Researcher: The target is the Yersinia fimbrial protein MyfA: MNMKKFVKKPLAIAVLMLASGGMVNMVHAEPTVINSKDISATKTVKEGGSFSVEFKATENEIVSGKLDADTPAFHLVMSDSGEHKGWNVRPTGASEGGQMVSADGTRVDLHTNELSWDNDHWWIDDGSERVEATFFLAAGDEVKAGEYQFTGRVEEYVE

The starting binder is an antibody Fv: VH: EVQLLESGGGLVQPGGSLRLSCAASGFTFSKHIMAWVRQAPGKGLEWVSRIRGSNGFTHYADSVKGRFTISRDNSKNTLYLQMNSLRAEDTAVYYCAGLAGPSDRGIRGPPQNFFAHWGQGTLVTVSS VL: DIQMTQSPSSLSASVGDRVTITCRASQSISYYLAWYQQKPGKAPKLLIYKASYLQTGVPSRFSGSGSGTEFSLTISGLQPDDFATYYCQQSNSLPWTFGQGTKVEIK

Computed backbone of the complex, before any changes:
Amino acid sequence: MNMKKFVKKPLAIAVLMLASGGMVNMVHAEPTVINSKDISATKTVKEGGSFSVEFKATENEIVSGKLDADTPAFHLVMSDSGEHKGWNVRPTGASEGGQMVSADGTRVDLHTNELSWDNDHWWIDDGSERVEATFFLAAGDEVKAGEYQFTGRVEEYVE
Amino acid sequence: EVQLLESGGGLVQPGGSLRLSCAASGFTFSKHIMAWVRQAPGKGLEWVSRIRGSNGFTHYADSVKGRFTISRDNSKNTLYLQMNSLRAEDTAVYYCAGLAGPSDRGIRGPPQNFFAHWGQGTLVTVSS
Amino acid sequence: DIQMTQSPSSLSASVGDRVTITCRASQSISYYLAWYQQKPGKAPKLLIYKASYLQTGVPSRFSGSGSGTEFSLTISGLQPDDFATYYCQQSNSLPWTFGQGTKVEIK
């Protein structure tokens, strides 16, 4: 039997709740529910290939004000065991220009030491199976409190 | 300390060819976009060509497209400009230039599309 | 192509003066503008990038401002070392283009 790769469909969860009072515990010795909490999770099953990208906010807290040091904000991992030449990382939408953006429109520049810049995107010529980059806020920048988002596209290239 | 040193300039007749070289040191050459910028005598600056990390991604000004070829050899930290079918209007000092990259400390806010590093230039004179 | 127009083409000033050079783009270039200083017989040197950020080692008497289509370079308290030609350059899109230059001379 081949325990093959799973397709990339999220798992579904089903929790059935009856309306208050309407369900009442009328059926056959049913327990009385005294507390409930819905739970949900998604499990991704990746395509049976080697390409993957992980992009996450770093776990450190960032406090508003003038930054004393270069301060990590996001971490990117790009992986492919297949042959490739390198990667592009393109900021998109409000993040064009390489910025994270808050709901009120405040923009903060992102920096990285691992990737280079070309016109409107970061790039790296690196055929390694795994390439990582940390994006940070620069020492001396003034940062307002808020929830900031970065959106972008990762592209793998072979030429 | 970043250094860019051009060579290969000289006097050439119209229709002739010349190959410029630029020796680079003091930074990770392969991580920087490199370019040629020229300046005709008594005139301003003109971008000529640029090349990304390898020879597969190049761009040219319209005035030189089809006649000039930019290339690089990352194992030798060297940038090249092959100039063919030269014309009188190609007479200029040719500067090797590098865009800011990861090794440029103190640069704020990627993205950056500016010439952080310059050579001293090499003169090309195209005269009949 | 984006055309960059500098003004004035030249100016005369004394040590200690405040001078301002302007640069206009033919279409919006956001903040993607750099300023260069060039002395006779020398290569250009980056002064200011992203319209207003000083390159490492550039004296604080230099400042840049502007966005969109209108930009300026200001030298507050001109020094003898500042007599040179200044160029703006847009980096918003290829072809990258320069202004025509502004020569700052000793009065």

Where do they meet?

Modeller: On a patch of MyfA strands and loops around Trp117, Asp118 and Trp123, mixing acidic and aromatic side chains. Binder residues are marked HC or LC, for heavy or light chain, and numbered sequentially along each. All structures and binding effects here are computed estimates that experiments would have to confirm.

Researcher: In CDR-H1, the backbone of HC Lys31 hydrogen-bonds to MyfA Ser116. Suppose HC Lys31Ile were present. Would this be a poorer binder?

Modeller: Yes, a far poorer one in the prediction, with no reliable placement on MyfA. Isoleucine could make the same backbone bond, so that contact doesn't explain the loss.

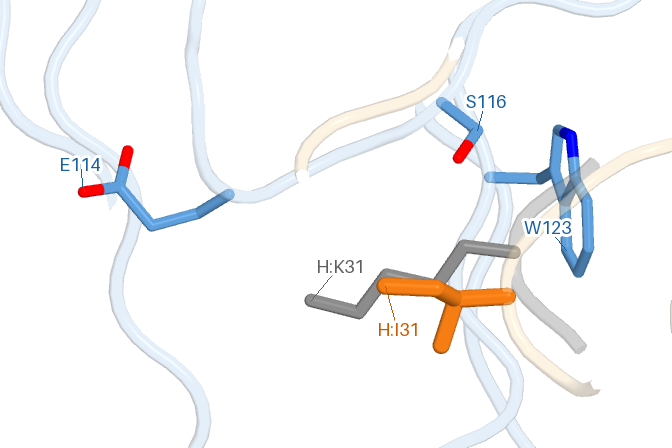
HC Lys31Ile beside MyfA Glu114, Ser116 and Trp123, with the old side chain gray, the new one orange and target residues blue. Only one of the repeated predictions is pictured each time, with dashes for its possible hydrogen bonds; only those that persist from model to model count as bonds in the text.

Researcher: The next trial is HC Arg108Ile + HC Pro111Gly + LC Gln55Ala. The arginine grazes MyfA His111 and Asp141, the proline rests on Trp117, and the glutamine has no lasting contact. Is this variant stronger than the reference, our best design so far?

Modeller: No, it is predicted to be about equivalent. HC Ile108 bonds backbone to backbone with MyfA Thr112 and lies against Ser116, and LC Tyr53 gains a hydrogen bond to MyfA Asp141. HC Gly111 hardly reaches the tryptophan, so gains and losses may cancel. The start remains the reference.

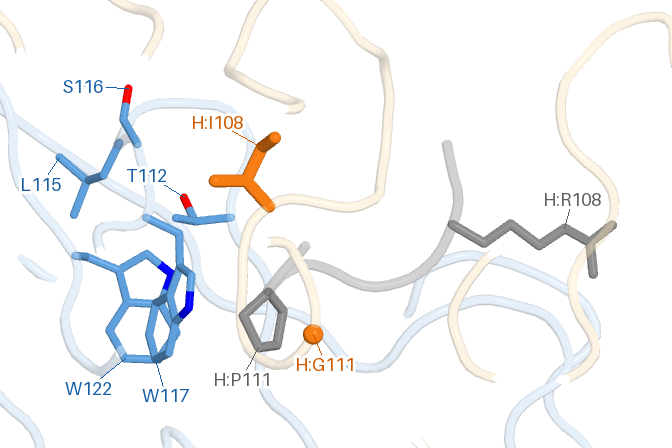
HC Arg108Ile + HC Pro111Gly near MyfA Thr112, Ser116 and Trp117, with the old binder laid onto the new pose.

Researcher: HC Ile33 sits against MyfA Asp118 and Trp123, and HC Arg50 forms a salt bridge with that aspartate. HC Asn113 bonds to the backbone of MyfA Asn119, and LC Tyr53 brushes MyfA Asp109. Is HC Ile33Val + HC Arg50Asn + HC Asn113Lys + LC Tyr53Phe bad news?

Modeller: Yes, predicted binding suffers badly, and no dependable complex emerges. Losing the salt bridge is a plausible cause, but the substitutions aren't tested separately.

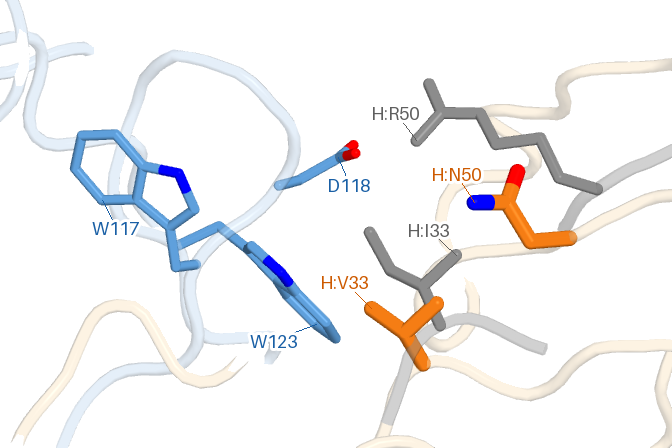
HC Ile33Val + HC Arg50Asn beside MyfA Trp117, Asp118 and Trp123.

Researcher: In CDR-H2, HC Arg52 hydrogen-bonds to MyfA Asn88, His121 and Tyr157, lies against Trp123 and pairs with Asp118. HC Ser30, HC Arg108 and LC Ser93 touch the target only lightly. Would HC Ser30Asp + HC Arg52Trp + HC Arg108His + LC Ser93Leu make a poorer binder?

Modeller: Yes, a much poorer one is expected, with no settled pose. Tryptophan lacks arginine's charge and its spread of hydrogen-bond donors, which probably matters, though the other substitutions may contribute.

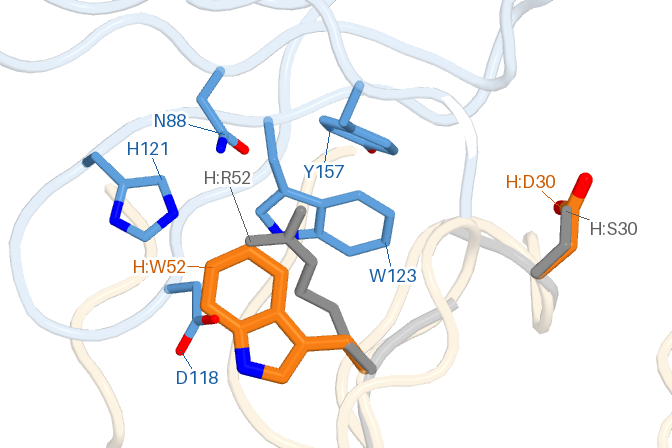
HC Arg52Trp + HC Ser30Asp laid onto the earlier pose, near MyfA Asn88, Asp118, His121, Trp123 and Tyr157.

Researcher: HC Arg52Tyr + LC Tyr32Arg + LC Asn92Gly replaces the same arginine, plus residues that skim MyfA Gly97 and Asn119, respectively. Is this variant stronger than the reference?

Modeller: No, it is modelled as far weaker, and its placement is uncertain. Tyrosine cannot form the salt bridge to MyfA Asp118 either, although the LC substitutions could share the blame.

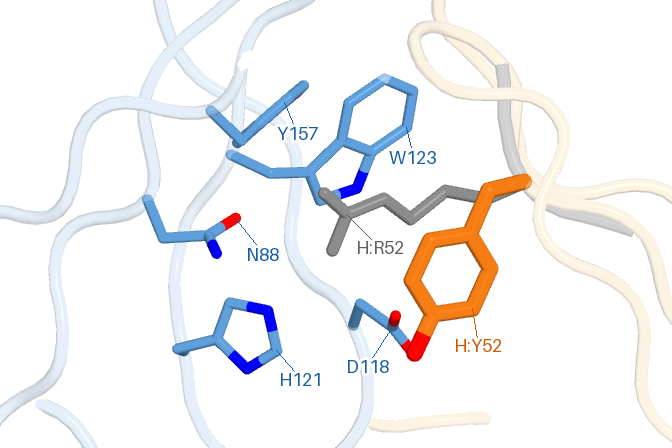
HC Arg52Tyr laid onto the earlier pose, among MyfA Asn88, Asp118, His121, Trp123 and Tyr157.

Researcher: Take HC Asn55Ser + HC Gly106Lys + HC Pro111Gly + LC Tyr32Asp. The asparagine and glycine have no stable contacts, while the proline meets MyfA Trp117 and the tyrosine skims Gly97. Is that bad news for binding?

Modeller: No, good news: predicted binding rises, and this becomes the reference. HC Ser55 hydrogen-bonds to MyfA Lys85, while the other new residues make no lasting contact. The pose shifts, and HC Arg108 forms a salt bridge with MyfA Asp70 and settles against His111 and Phe136. HC Gly109 loses its bond to MyfA His111, and LC Lys50 its salt bridge to MyfA Asp109. The repositioning may explain the gain, but no single substitution can be credited.

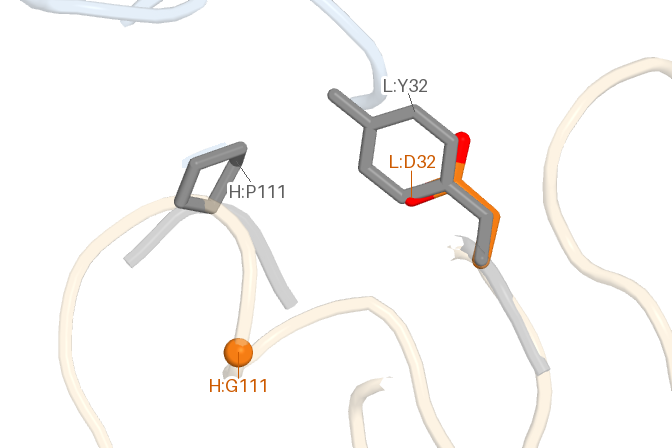
HC Pro111Gly + LC Tyr32Asp, with the old binder laid onto the new pose and no target residue close enough to draw.

Researcher: HC Arg50 and HC Asn113 still hold MyfA Asp118 and Asn119. HC Pro102 rests on MyfA Ser116, and HC Gly109 just reaches MyfA Trp117. Suppose HC Arg50Ser + HC Pro102Trp + HC Gly109Arg + HC Asn113Trp were present. Would binding be poorer?

Modeller: Yes, far poorer by prediction, without a credible pose. A salt bridge is removed while bulky side chains enter CDR-H3, and either could be responsible.

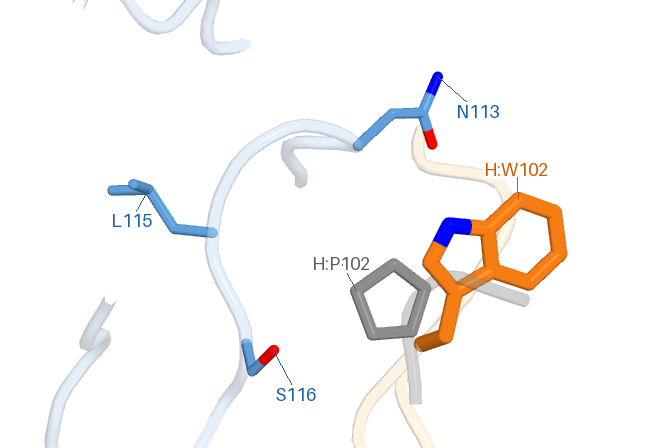
HC Pro102Trp laid onto the earlier pose, beside MyfA Asn113, Leu115 and Ser116.

Researcher: HC Gly109Leu alone replaces that glycine at the edge of MyfA Trp117. Is it stronger than the reference?

Modeller: No, it is computed to be weaker. The leucine meets MyfA His111, and in the shifted pose HC Asn113 lies against MyfA Trp117. However, HC Arg108 comes off MyfA His111 and Phe136, and HC Pro110 off the tryptophan. The added bulk seems to displace better packing than it supplies.

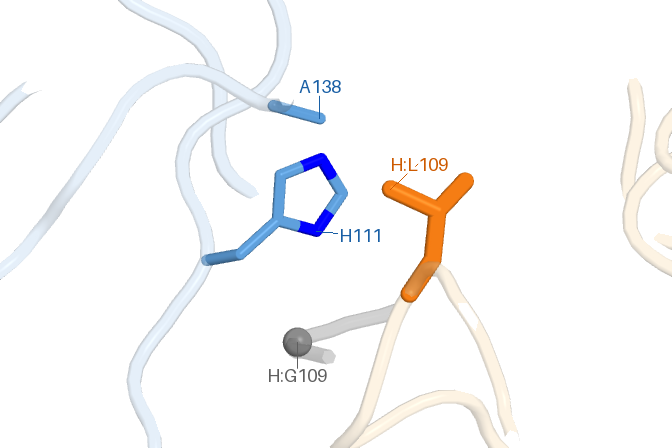
HC Gly109Leu near MyfA His111 and Ala138, with the old binder laid onto the new pose.

Researcher: Is HC Pro102Gly, which removes the ring resting on MyfA Ser116, bad news?

Modeller: Yes, predicted binding falls sharply, leaving no trustworthy complex. Proline restricts the backbone and glycine frees it, so CDR-H3 may lose its shape along with the contact.

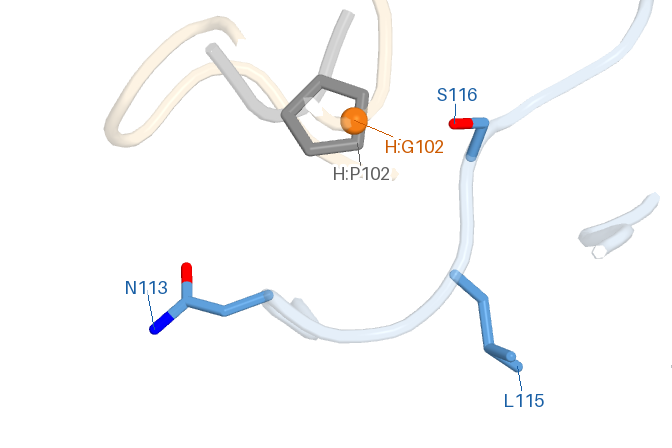
HC Pro102Gly beside MyfA Asn113, Leu115 and Ser116.

Researcher: Now HC Ile33Leu + HC Arg52Gly + HC Arg108Leu. The first two positions engage MyfA Asp118 and Trp123, and the third Asp70, His111 and Phe136. Would this be a poorer binder?

Modeller: Yes, much poorer as modelled, with no clear docking position. Glycine removes all the side-chain bonding of HC Arg52, a likely cause, though again not an isolated one.

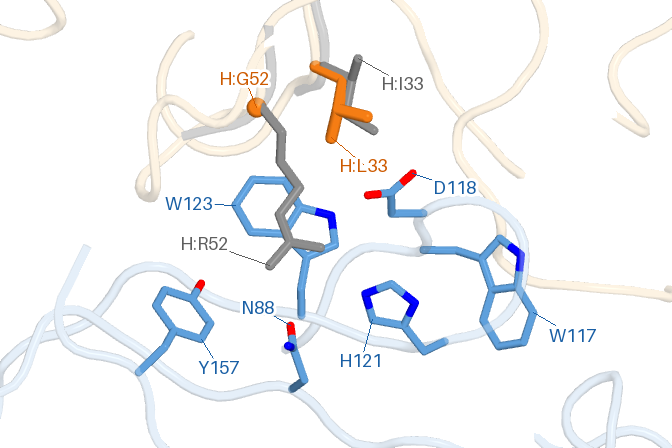
HC Arg52Gly + HC Ile33Leu laid onto the earlier pose, near MyfA Asn88, Asp118, His121, Trp123 and Tyr157.

Researcher: HC Arg108Thr + HC Gln112Asp + LC Gln55Ala also replaces the arginine paired with MyfA Asp70. HC Gln112 lies against MyfA Trp117 and bonds to its backbone, while LC Gln55 has no steady partner on the target. Is this variant stronger?

Modeller: Yes, it is predicted to be stronger and becomes the reference. HC Thr108 bonds backbone to backbone with MyfA Thr112, and also hydrogen-bonds to Trp122 and the Leu115 backbone. The pose shifts, bringing HC Ile107 against MyfA Asp70, His111 and Thr112. HC Asp112 only grazes MyfA Trp117, HC Pro102 leaves MyfA Ser116, and LC Ala55 stays out of contact. The loop's new fit probably outweighs the lost salt bridge, though the gain belongs to the whole set.

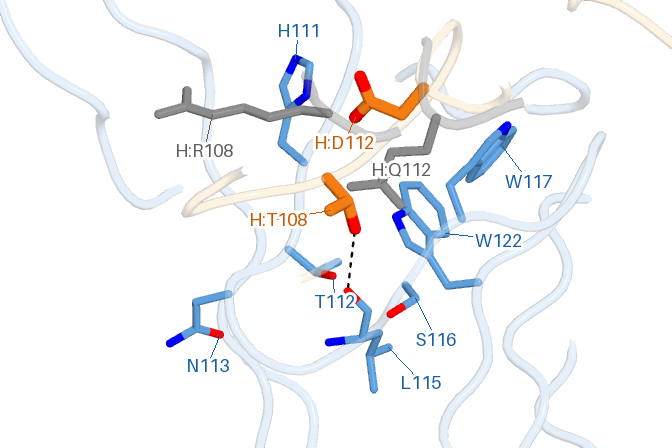
HC Arg108Thr + HC Gln112Asp near MyfA His111, Thr112, Leu115, Trp117 and Trp122.

Researcher: HC Gly53 lightly touches MyfA Trp123 and Asp125. Is HC Gly53Arg bad news?

Modeller: Yes, expected binding drops steeply, with no convincing pose. Despite the nearby negative charge, arginine may not fit, or CDR-H2 may need a backbone shape that favors glycine.

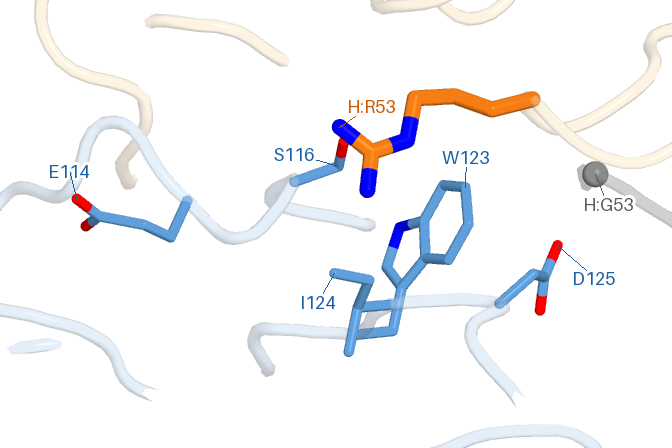
HC Gly53Arg near MyfA Glu114, Trp123 and Asp125.

Researcher: HC Asn113 now bonds to the backbones of MyfA Trp117 and Asn119, and nestles against Trp117 and Asp118. Suppose it became HC Asn113Gly. Would binding be poorer?

Modeller: Yes, far poorer in the prediction, and the binder cannot be placed reliably. This substitution stands alone, suggesting that the short amide side chain anchors CDR-H3 to the target's backbone.

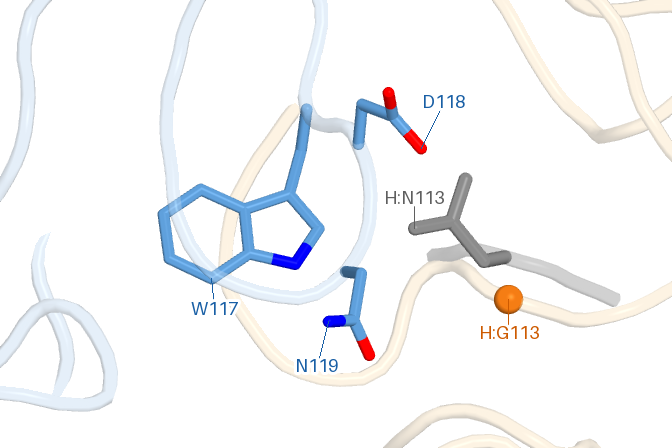
HC Asn113Gly beside MyfA Trp117, Asp118 and Asn119.

Researcher: In CDR-L3, LC Leu94 leans on MyfA Asn119 and bonds to it through its own backbone. Is LC Leu94Thr stronger than the reference?

Modeller: No, it is computed to be about equivalent, so leucine stays. Threonine keeps the packing and the bond, which suggests that leucine's particular shape matters little.

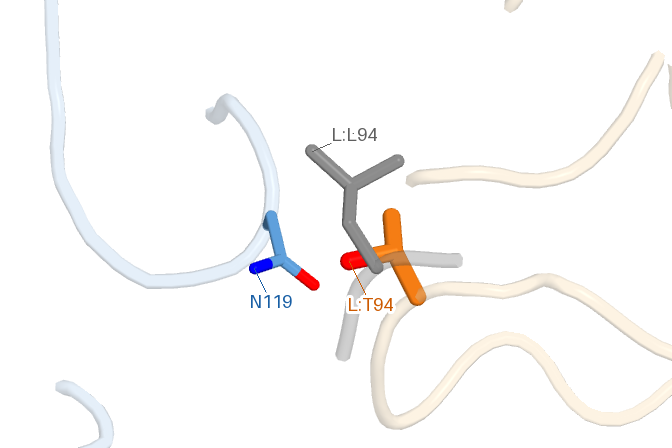
LC Leu94Thr beside MyfA Asn119.

Researcher: In CDR-L1, LC Asp32 has no persistent contact. Is LC Asp32Tyr, restoring the starting residue, bad news?

Modeller: No, good news: predicted binding rises, and the tyrosine is kept. It hydrogen-bonds to MyfA Gln99 and Asp109 and rests against the latter. A long, neutral side chain probably suits that acidic neighbor better than another negative charge. Originally this tyrosine only skimmed the target, so its value appears to depend on the pose.

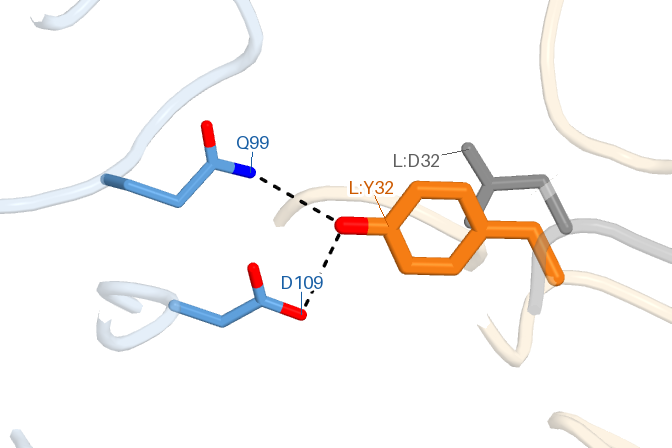
LC Asp32Tyr beside MyfA Gln99 and Asp109.

Researcher: Which design is best overall?

Modeller: That last one, with a confidently modelled interface and far better predicted binding than the start. It carries HC Asn55Ser + HC Gly106Lys + HC Arg108Thr + HC Pro111Gly + HC Gln112Asp + LC Gln55Ala: VH: EVQLLESGGGLVQPGGSLRLSCAASGFTFSKHIMAWVRQAPGKGLEWVSRIRGSSGFTHYADSVKGRFTISRDNSKNTLYLQMNSLRAEDTAVYYCAGLAGPSDRKITGPGDNFFAHWGQGTLVTVSS VL: DIQMTQSPSSLSASVGDRVTITCRASQSISYYLAWYQQKPGKAPKLLIYKASYLATGVPSRFSGSGSGTEFSLTISGLQPDDFATYYCQQSNSLPWTFGQGTKVEIK

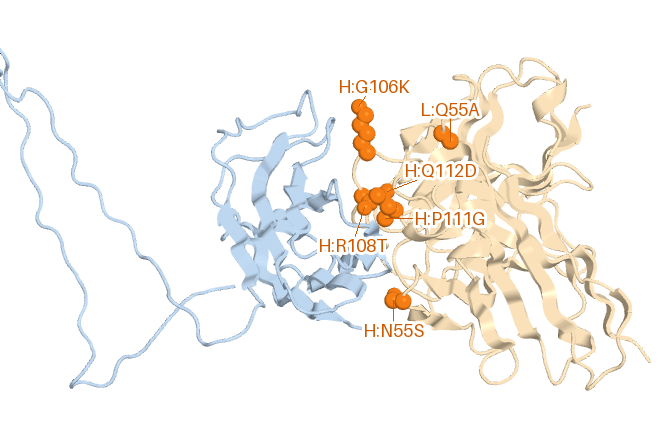
The whole final complex, with MyfA pale blue, the binder pale orange and side chains that differ from the start as orange spheres.

Researcher: What does MyfA want from a binder?

Modeller: The predictions favor positive charge at MyfA Asp118, supplied by HC Arg50 and HC Arg52, with hydrophobic HC Ile33 against MyfA Trp123. Nearby, small polar HC Ser54 and HC Ser55 bond to MyfA Asp125, and aromatic HC Phe57 meets MyfA Tyr157.

In CDR-H3, they favor short polar residues that bond to the target's backbone, HC Thr108 and HC Asn113, alongside nonpolar packing from HC Ile107 and HC Pro110. LC Tyr32 offers a ring and hydroxyl toward MyfA Gln99 and Asp109, while LC position 94 accepts leucine or threonine.

They argue against bulky replacements for HC Gly53 or HC Gly109, glycine in place of HC Pro102 or HC Asn113, and isoleucine for HC Lys31. Every variant lacking HC Arg50 or HC Arg52 is also predicted to bind far worse, though each carries other substitutions too.